# Designing a minibinder for a putative Chitinophaga antitoxin

The target is a putative toxin-antitoxin system antitoxin component of the TIGR02293 family, from Chitinophaga.

Target sequence: MARRKRERIIANNEVRLFSNYEQVATLHTVSFTVKETFVRAGIMKEQLTCLKNVLALDYFTLSCMLAITERTIHMKKEDETFSHIISDRIMGIAELYGYGYKVFSDGERFNTWMKLPNRYFHGRTPIELMDTQVGAQKVKDEIRRFEVGTF

Starting binder: QPLSEDEIESLAIEIEVIVRQNVKRLVERVLEDIKSGKSSAEEIAKKFKKRVKKMIKVIVKEVEELLERAMQ

Predicted complex (target, then binder):
């Protein structure tokens, strides 16, 4: 099982979902099967680095959002993968930002908004809430408030 | 308890998004009317005027709610 997983992970890493802004912004169009395979194969460090750059984050901030150490990220070679648990967290962050890009229709402004404190979060930034599923859901709910329109 | 400069910047982005999203919806509805082929230019212009009025009311309401939440 493990040997087959490693071989299939390497062969299946031709799929790249985080290489640029457009890929992240359109993640919602990617099928469940493709996303699940990408996560179960393990996301490569190279793809995490691409995601970090699209999201305009540093590795420290990203490691906090993932609830891992910066060292865990830096010890990986570019073609090494994260566990499926960490890869699932990476996908969750990417999907939240992709949703934000869709709703805000401006990636730079959304990336900035994620870094700014607001009173709804009691002076915390949205990024500071992202290290738990409960916090991430609260951030997503706040983003959704900007989707409403009834005219 | 005054808003910090960063909190003001966050509000500015949020207001910007509210306006942008409502304008996008307005344009989408106008394009739907044109694409349908069921309305004359005069009818589309009448609908546009009504839609702009409704859009302004929605924008005002959404910004008022945003400010109320942010300035408590």
């Amino acid at each position: 099982m493990a040997r087959r997983k490693r071989e299939r992970i390497i062969a299946n890493n031709e799929v790249r979902l985080f290489s640029n802004y457009e890929q992240v912004a359109t993640l919602h169009t990617v099928s469940f099967t493709v996303k699940e395979t990408f996560v179960r194969a393990g996301i490569m460090k190279e793809q995490l680095t691409c995601l970090k750059n699209v999201l305009a984050l540093d590795y420290f901030t990203l490691s906090c959002m993932l609830a891992i150490t910066e060292r865990t990220i830096h010890m990986k070679k570019e073609d090494e993968t994260f566990s499926h648990i960490i890869s699932d967290r990476i996908m969750g962050i990417a999907e939240l930002y992709g949703y934000g890009y869709k709703v805000f229709s401006d990636g730079e402004r959304f990336n900035t908004w994620m870094k700014l404190p607001n009173r709804y979060f009691h002076g915390r930034t949205p990024i500071e809430l992202m290290d738990t599923q409960v916090g991430a859901q609260k951030v997503k709910d706040e983003i959704r408030r900007f989707e409403v329109g009834t005219f | 308890q005054p808003l910090s400069e960063d909190e003001i910047e966050s509000l500015a982005i949020e207001i910007e998004v509210i306006v942008r999203q409502n304008v996008k919806r307005l344009v989408e509805r106008v394009l739907e009317d044109i694409k349908s082929g069921k309305s004359s230019a005069e009818e589309i212009a009448k609908k546009f005027k009504k839609r702009v009025k409704k859009m302004i009311k929605v924008i005002v309401k959404e910004v008022e709610e945003l400010l109320e939440r942010a300035m408590q």

All structures and binding effects described here are computational estimates, and none has been tested experimentally.

## Candidate 1: D6E

D6E leaves predicted binding unchanged. Binder position 6, in helix 1, rests against the target's loop residues L116 and P117 with either side chain. Glutamate keeps the charge and adds a methylene but finds no new partner. The starting design remains the running best.

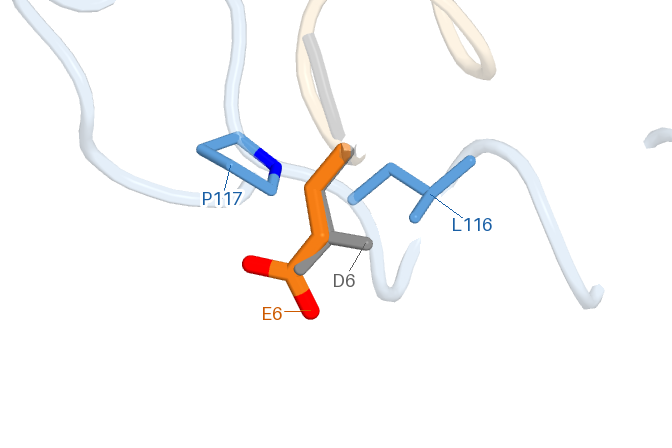
D6E beside L116 and P117, with the old side chain in gray, the new one in orange and target residues in blue. Each close-up shows one of several predicted models, with close polar atoms joined by dashes; the discussion ignores those that don't recur across predictions.

## Candidate 2: K54Q

K54Q, in helix 2, is predicted to be tolerated. Lysine lies against the target's terminal F151, whereas glutamine only grazes it. Other binder residues also surround F151, which may make this contact dispensable. The substitution is not kept.

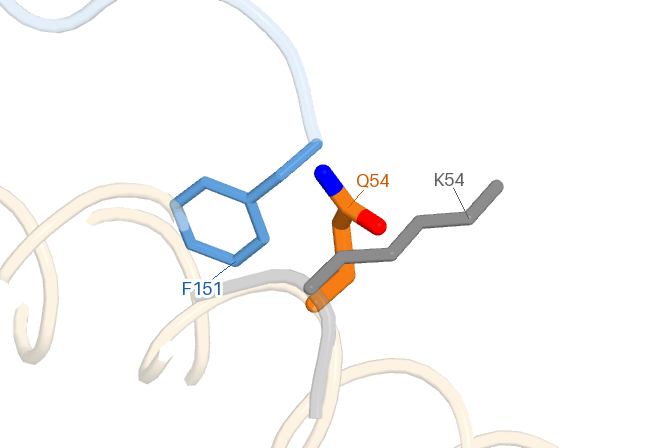
K54Q with target F151.

## Candidate 3: I13T and I18L

With I13T and I18L, both in helix 1, predicted affinity falls sharply. I13 sits among target F104, R109, T112 and W113. The smaller threonine hydrogen-bonds to R109 but loses T112, while L18 retains isoleucine's contact with target F146. Binder R20, Q21 and K24 also lose polar links to target S105 and D106. A polar group in a partly aromatic pocket is a plausible cause, though neither substitution is tested alone.

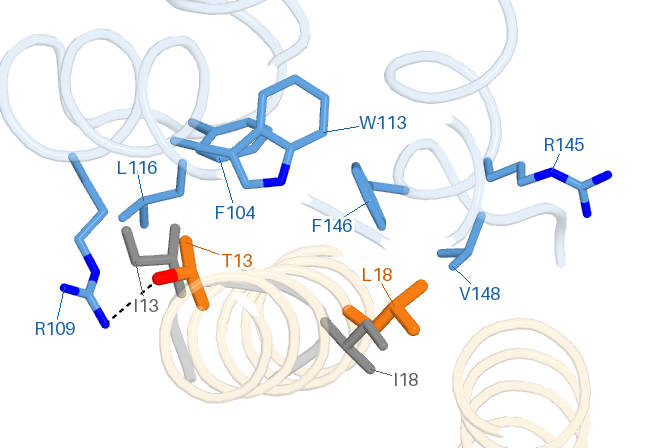
I13T and I18L with target residues including F104, R109, W113 and F146.

## Candidate 4: I13Y and R29M

The calculation strongly disfavors I13Y with R29M. Tyrosine leaves target F104 and W113 and lies against R109, T112 and L116, perhaps because its ring is too large for the pocket. M29, also in helix 1, trades arginine's hydrogen bond to the target F151 backbone for contact with T150 and F151. Position 13 is again a suspect, but R29M could contribute.

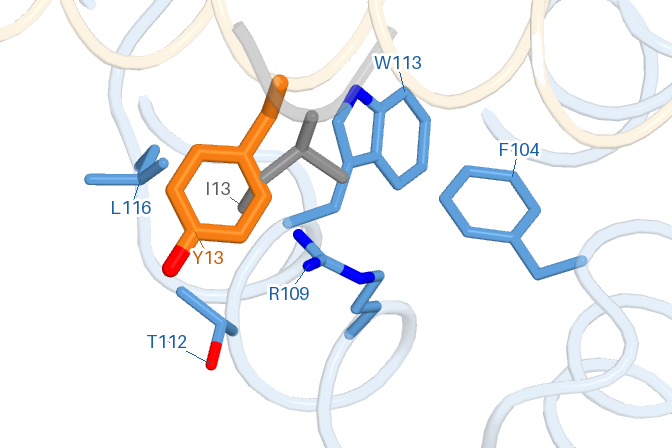
I13Y with target F104, R109, T112, W113 and L116.

## Candidate 5: D6L

D6L is predicted to be tolerated, without a gain. Leucine meets target L116 and P117 just as aspartate does. A nonpolar side chain might seem a better match for them, but this position appears indifferent to the swap, and D6 stays.

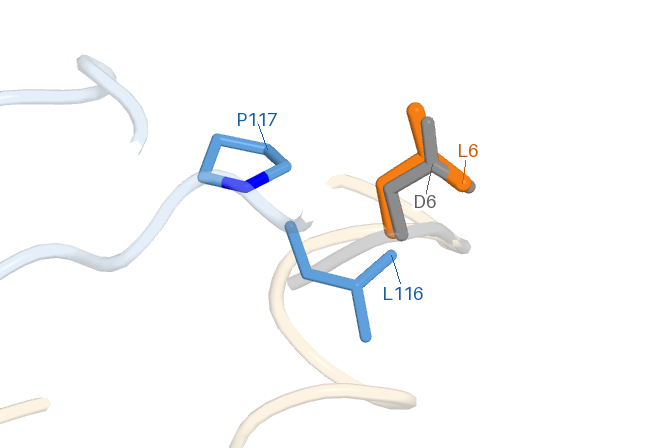
D6L with target L116 and P117.

## Candidate 6: R25G

Predicted binding is unchanged by R25G. In helix 1, arginine hydrogen-bonds to the target G149 backbone and touches G149 and F151, while glycine makes no lasting contact. Those interactions apparently add little, perhaps because ordering a long, flexible side chain has its own cost. The running best stands.

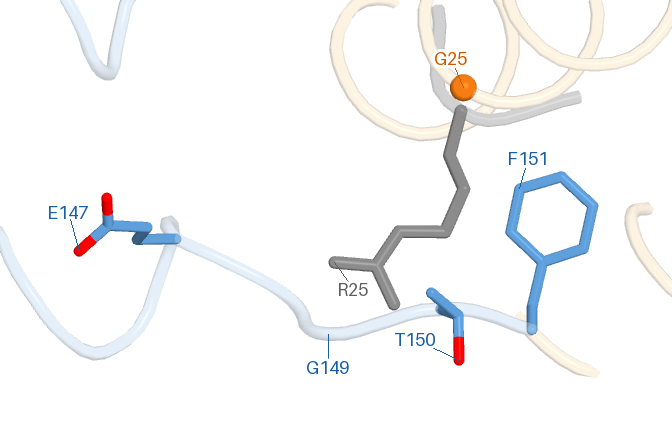
R25G with target E147, G149, T150 and F151.

## Candidate 7: D6A and E9L

Together, D6A and E9L are predicted to be tolerated. Alanine keeps target P117 but no longer reaches L116, and L9 in helix 1 contacts L116 as glutamate did. Removing both negative charges makes no evident net difference here, and neither substitution is adopted.

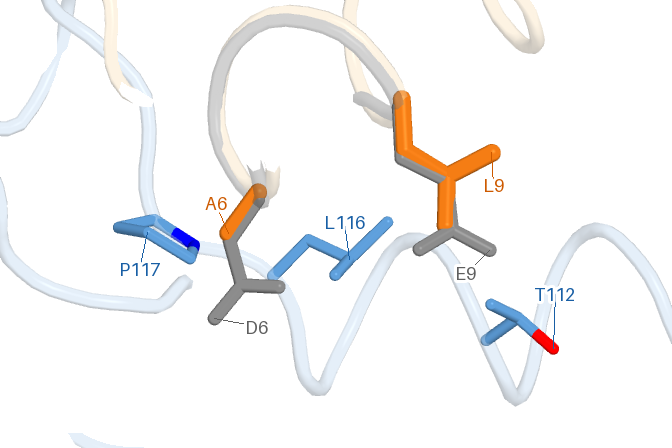
D6A and E9L with target T112, L116 and P117.

## Candidate 8: E62M

E62M is predicted to be advantageous and becomes the running best. Glutamate in helix 2 only brushes target V148, whereas methionine settles against G149. A flexible, uncharged side chain probably suits this spot, where glycine leaves room for close approach and a carboxylate would be costly to bury.

Binder N22 also gains a hydrogen bond to the target G149 backbone, and E14 gains one to target N118. The gain comes despite the loss of binder R20's salt bridge to target D106 and Q21's bond to target S105.

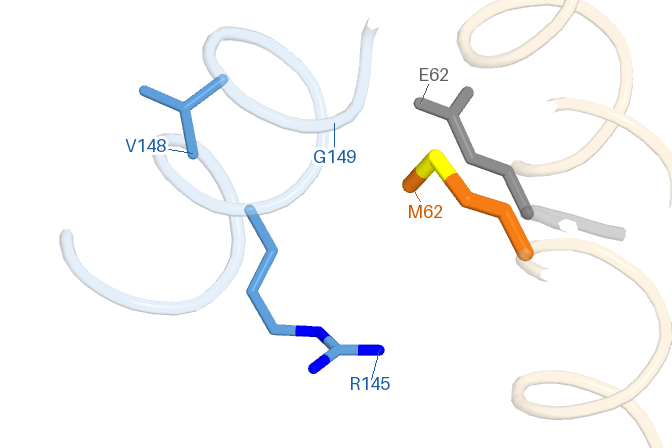
E62M with target R145, V148 and G149.

## Candidate 9: E7D and R69A

Adding E7D and R69A is predicted to be severely damaging. The shorter D7, in helix 1, loses its salt bridge to target R119 and contact with P117, bonding to the R119 backbone instead. A69, in helix 2, still touches target Y120 but cannot pair with E142. Relief from repulsion by target R145 evidently does not compensate. The lost salt bridges are a likely explanation, though their separate effects are unknown.

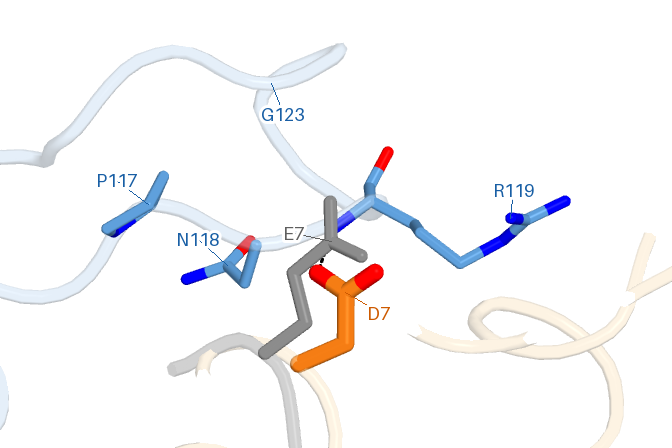
E7D with target P117, N118, R119 and G123.

## Candidate 10: A70G

A70G makes no appreciable difference to predicted affinity. Alanine, late in helix 2, touches target R119 and hydrogen-bonds to it through the backbone, while glycine makes only marginal contact. These interactions seem expendable, and the E62M design remains the running best.

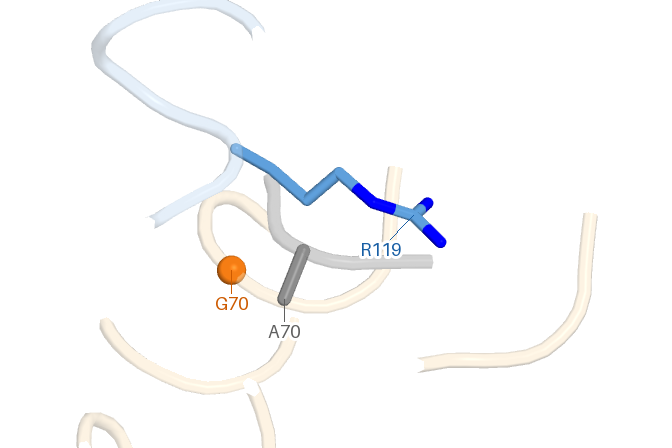
A70G with target R119.

## Candidate 11: A70W

A70W is predicted to be tolerated and is not kept. Tryptophan lies against target N118 and R119 but loses alanine's backbone hydrogen bond. With both glycine and tryptophan accepted, position 70 probably sits at an open edge where size matters little.

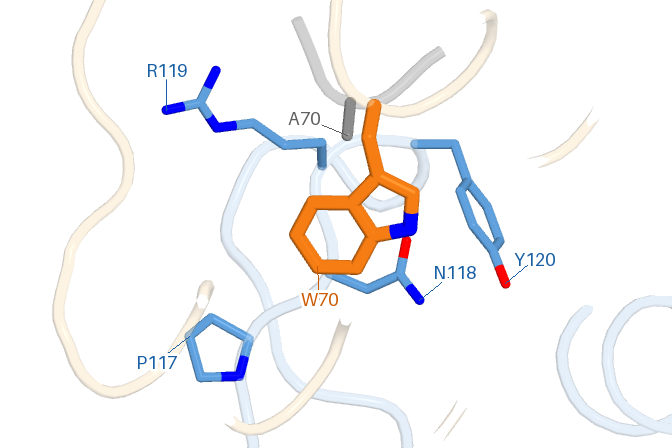
A70W with target P117, N118, R119 and Y120.

## Candidate 12: D6Y and N22I

Predicted binding is reduced by D6Y with N22I. Y6 keeps the usual contacts with target L116 and P117. In helix 1, N22 hydrogen-bonds to the target backbone at G149 and F151, which isoleucine's side chain cannot do, and I22 contacts V148 instead. The earlier tolerance at position 6 makes N22I the likelier cause, although tyrosine is untested alone.

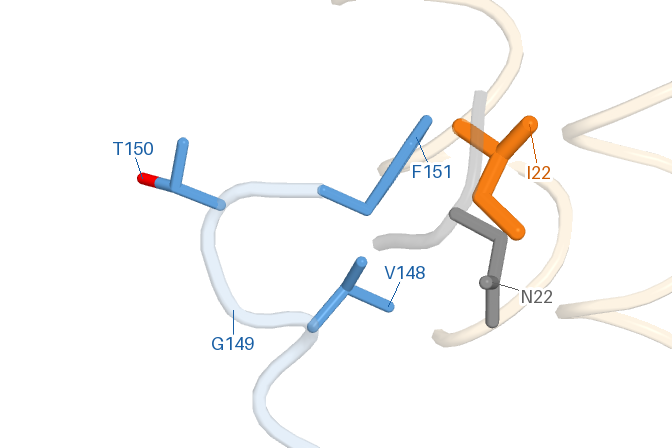
N22I with target V148, G149, T150 and F151.

## Candidate 13: Q21V and R51N

Q21V with R51N is favored by the calculation, so both join E62M in the running best. Q21, in helix 1, rests against target V103 and E147, while valine only skims these, F146 and T150. Position 51, in helix 2, touches target F151 before and after. A hydrogen bond to the F151 backbone passes from binder N22 to R29. These contacts do not clearly explain the gain, and neither substitution can be credited alone.

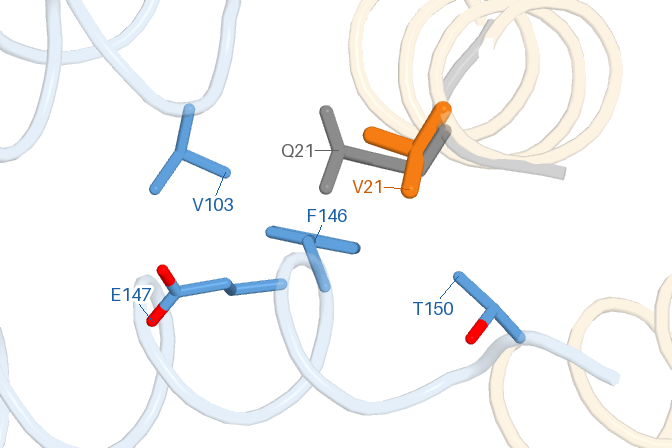
Q21V with target V103, F146, E147 and T150.

## Candidate 14: R25L

R25L leaves predicted affinity where it is. Leucine covers target T150 and F151 as arginine does, and the bond to the F151 backbone returns from binder R29 to N22. As glycine suggested, position 25 does not seem to need a charge. The running best is retained.

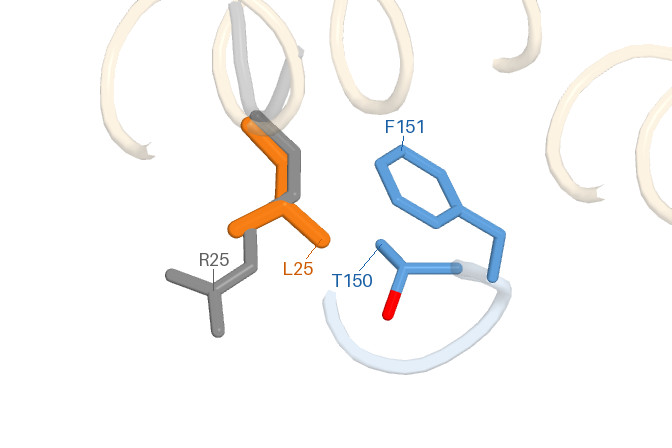
R25L with target T150 and F151.

## Candidate 15: N22Q and K50S

N22Q and K50S are predicted to be tolerated together, and are not carried forward. Glutamine preserves the hydrogen bond to the target G149 backbone while shifting its contact from T150 to F151. Position 50, in helix 2, has no persistent target partner either way. The result fits a preference for an amide at position 22.

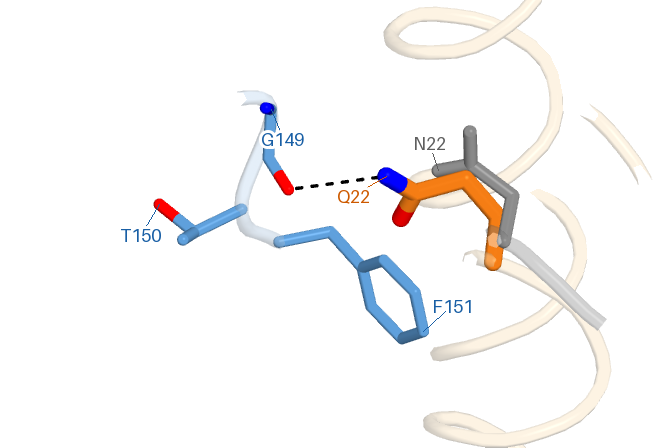
N22Q with target G149, T150 and F151.

## Candidate 16: S4T and E14G

With S4T and E14G, predicted binding is unchanged. Position 4, in the binder's opening loop, loses a faint contact with target P117. G14, in helix 1, gives up hydrogen bonds to target W113 and N118 and most of the contact with W113 and F146. It also removes a negative charge near target E142, which may offset those losses. Neither substitution is kept.

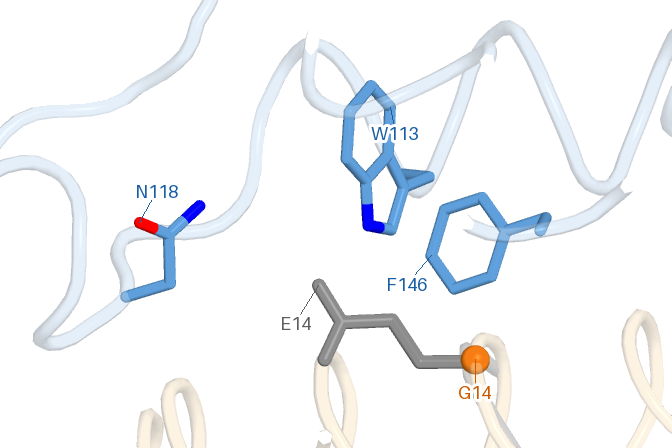
E14G with target W113, N118 and F146.

## Candidate 17: R25K and L66H

Predicted affinity falls steeply with R25K and L66H. Lysine keeps target F151 but loses T150. In helix 2, L66 has only glancing contact with target R145, whereas histidine lies against R119. Binder I13 also loses target F104, and N22 switches backbone partners. Since position 25 accepts glycine and leucine, the more polar histidine is the stronger suspect, possibly by shifting how the binder sits.

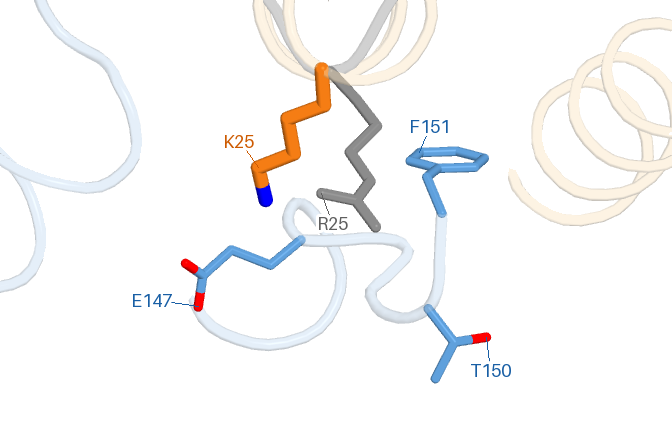
R25K with target E147, T150 and F151.

## Candidate 18: D6E and R25K

The calculation is neutral on D6E with R25K, and the running best holds. E6 keeps target L116 and P117. K25 hydrogen-bonds to the target backbone at E147 and G149, while binder N22 loses its bond to G149. Lysine's acceptability here points further to L66H in candidate 17, although histidine is never tested alone.

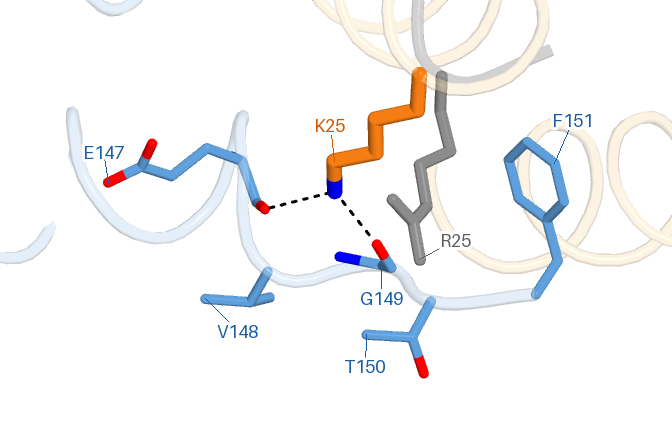
R25K with target E147, V148, G149, T150 and F151.

## What the target wants from a binder

The best design overall is candidate 13, which carries Q21V, R51N and E62M. Its interface is modeled with confidence, and its predicted binding is improved over the start.

Final binder: QPLSEDEIESLAIEIEVIVRVNVKRLVERVLEDIKSGKSSAEEIAKKFKKNVKKMIKVIVKMVEELLERAMQ

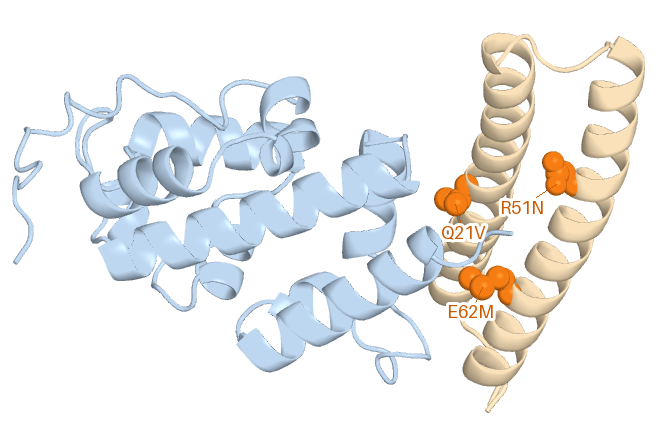
The final complex, with the target in pale blue, the binder in pale orange and side chains that differ from the start as orange spheres.

The predictions favor a nonpolar core on binder helix 1: I13 against target F104 and W113, with V17 and I18 against F146. Position 13 appears to need a medium-sized hydrophobic side chain, although it only ever changes alongside another position.

At the target's C-terminal end, the calculation prefers methionine to glutamate at binder position 62, the only gain traced to a single substitution. It also appears to favor an amide at 22 that can reach the backbone, and it favors V21 and N51 as a pair. Binder L26, R29, M55 and V58 surround target F151.

The modeled salt bridges from binder E7 to target R119 and from binder R69 to target E142 look worth preserving. Binder positions 6, 25 and 70 accept varied side chains without a predicted gain, and even E14's many contacts appear dispensable.

The predictions argue against the combinations that put threonine or tyrosine at 13, shorten E7 while removing R69's charge, place isoleucine at 22, or introduce histidine at 66.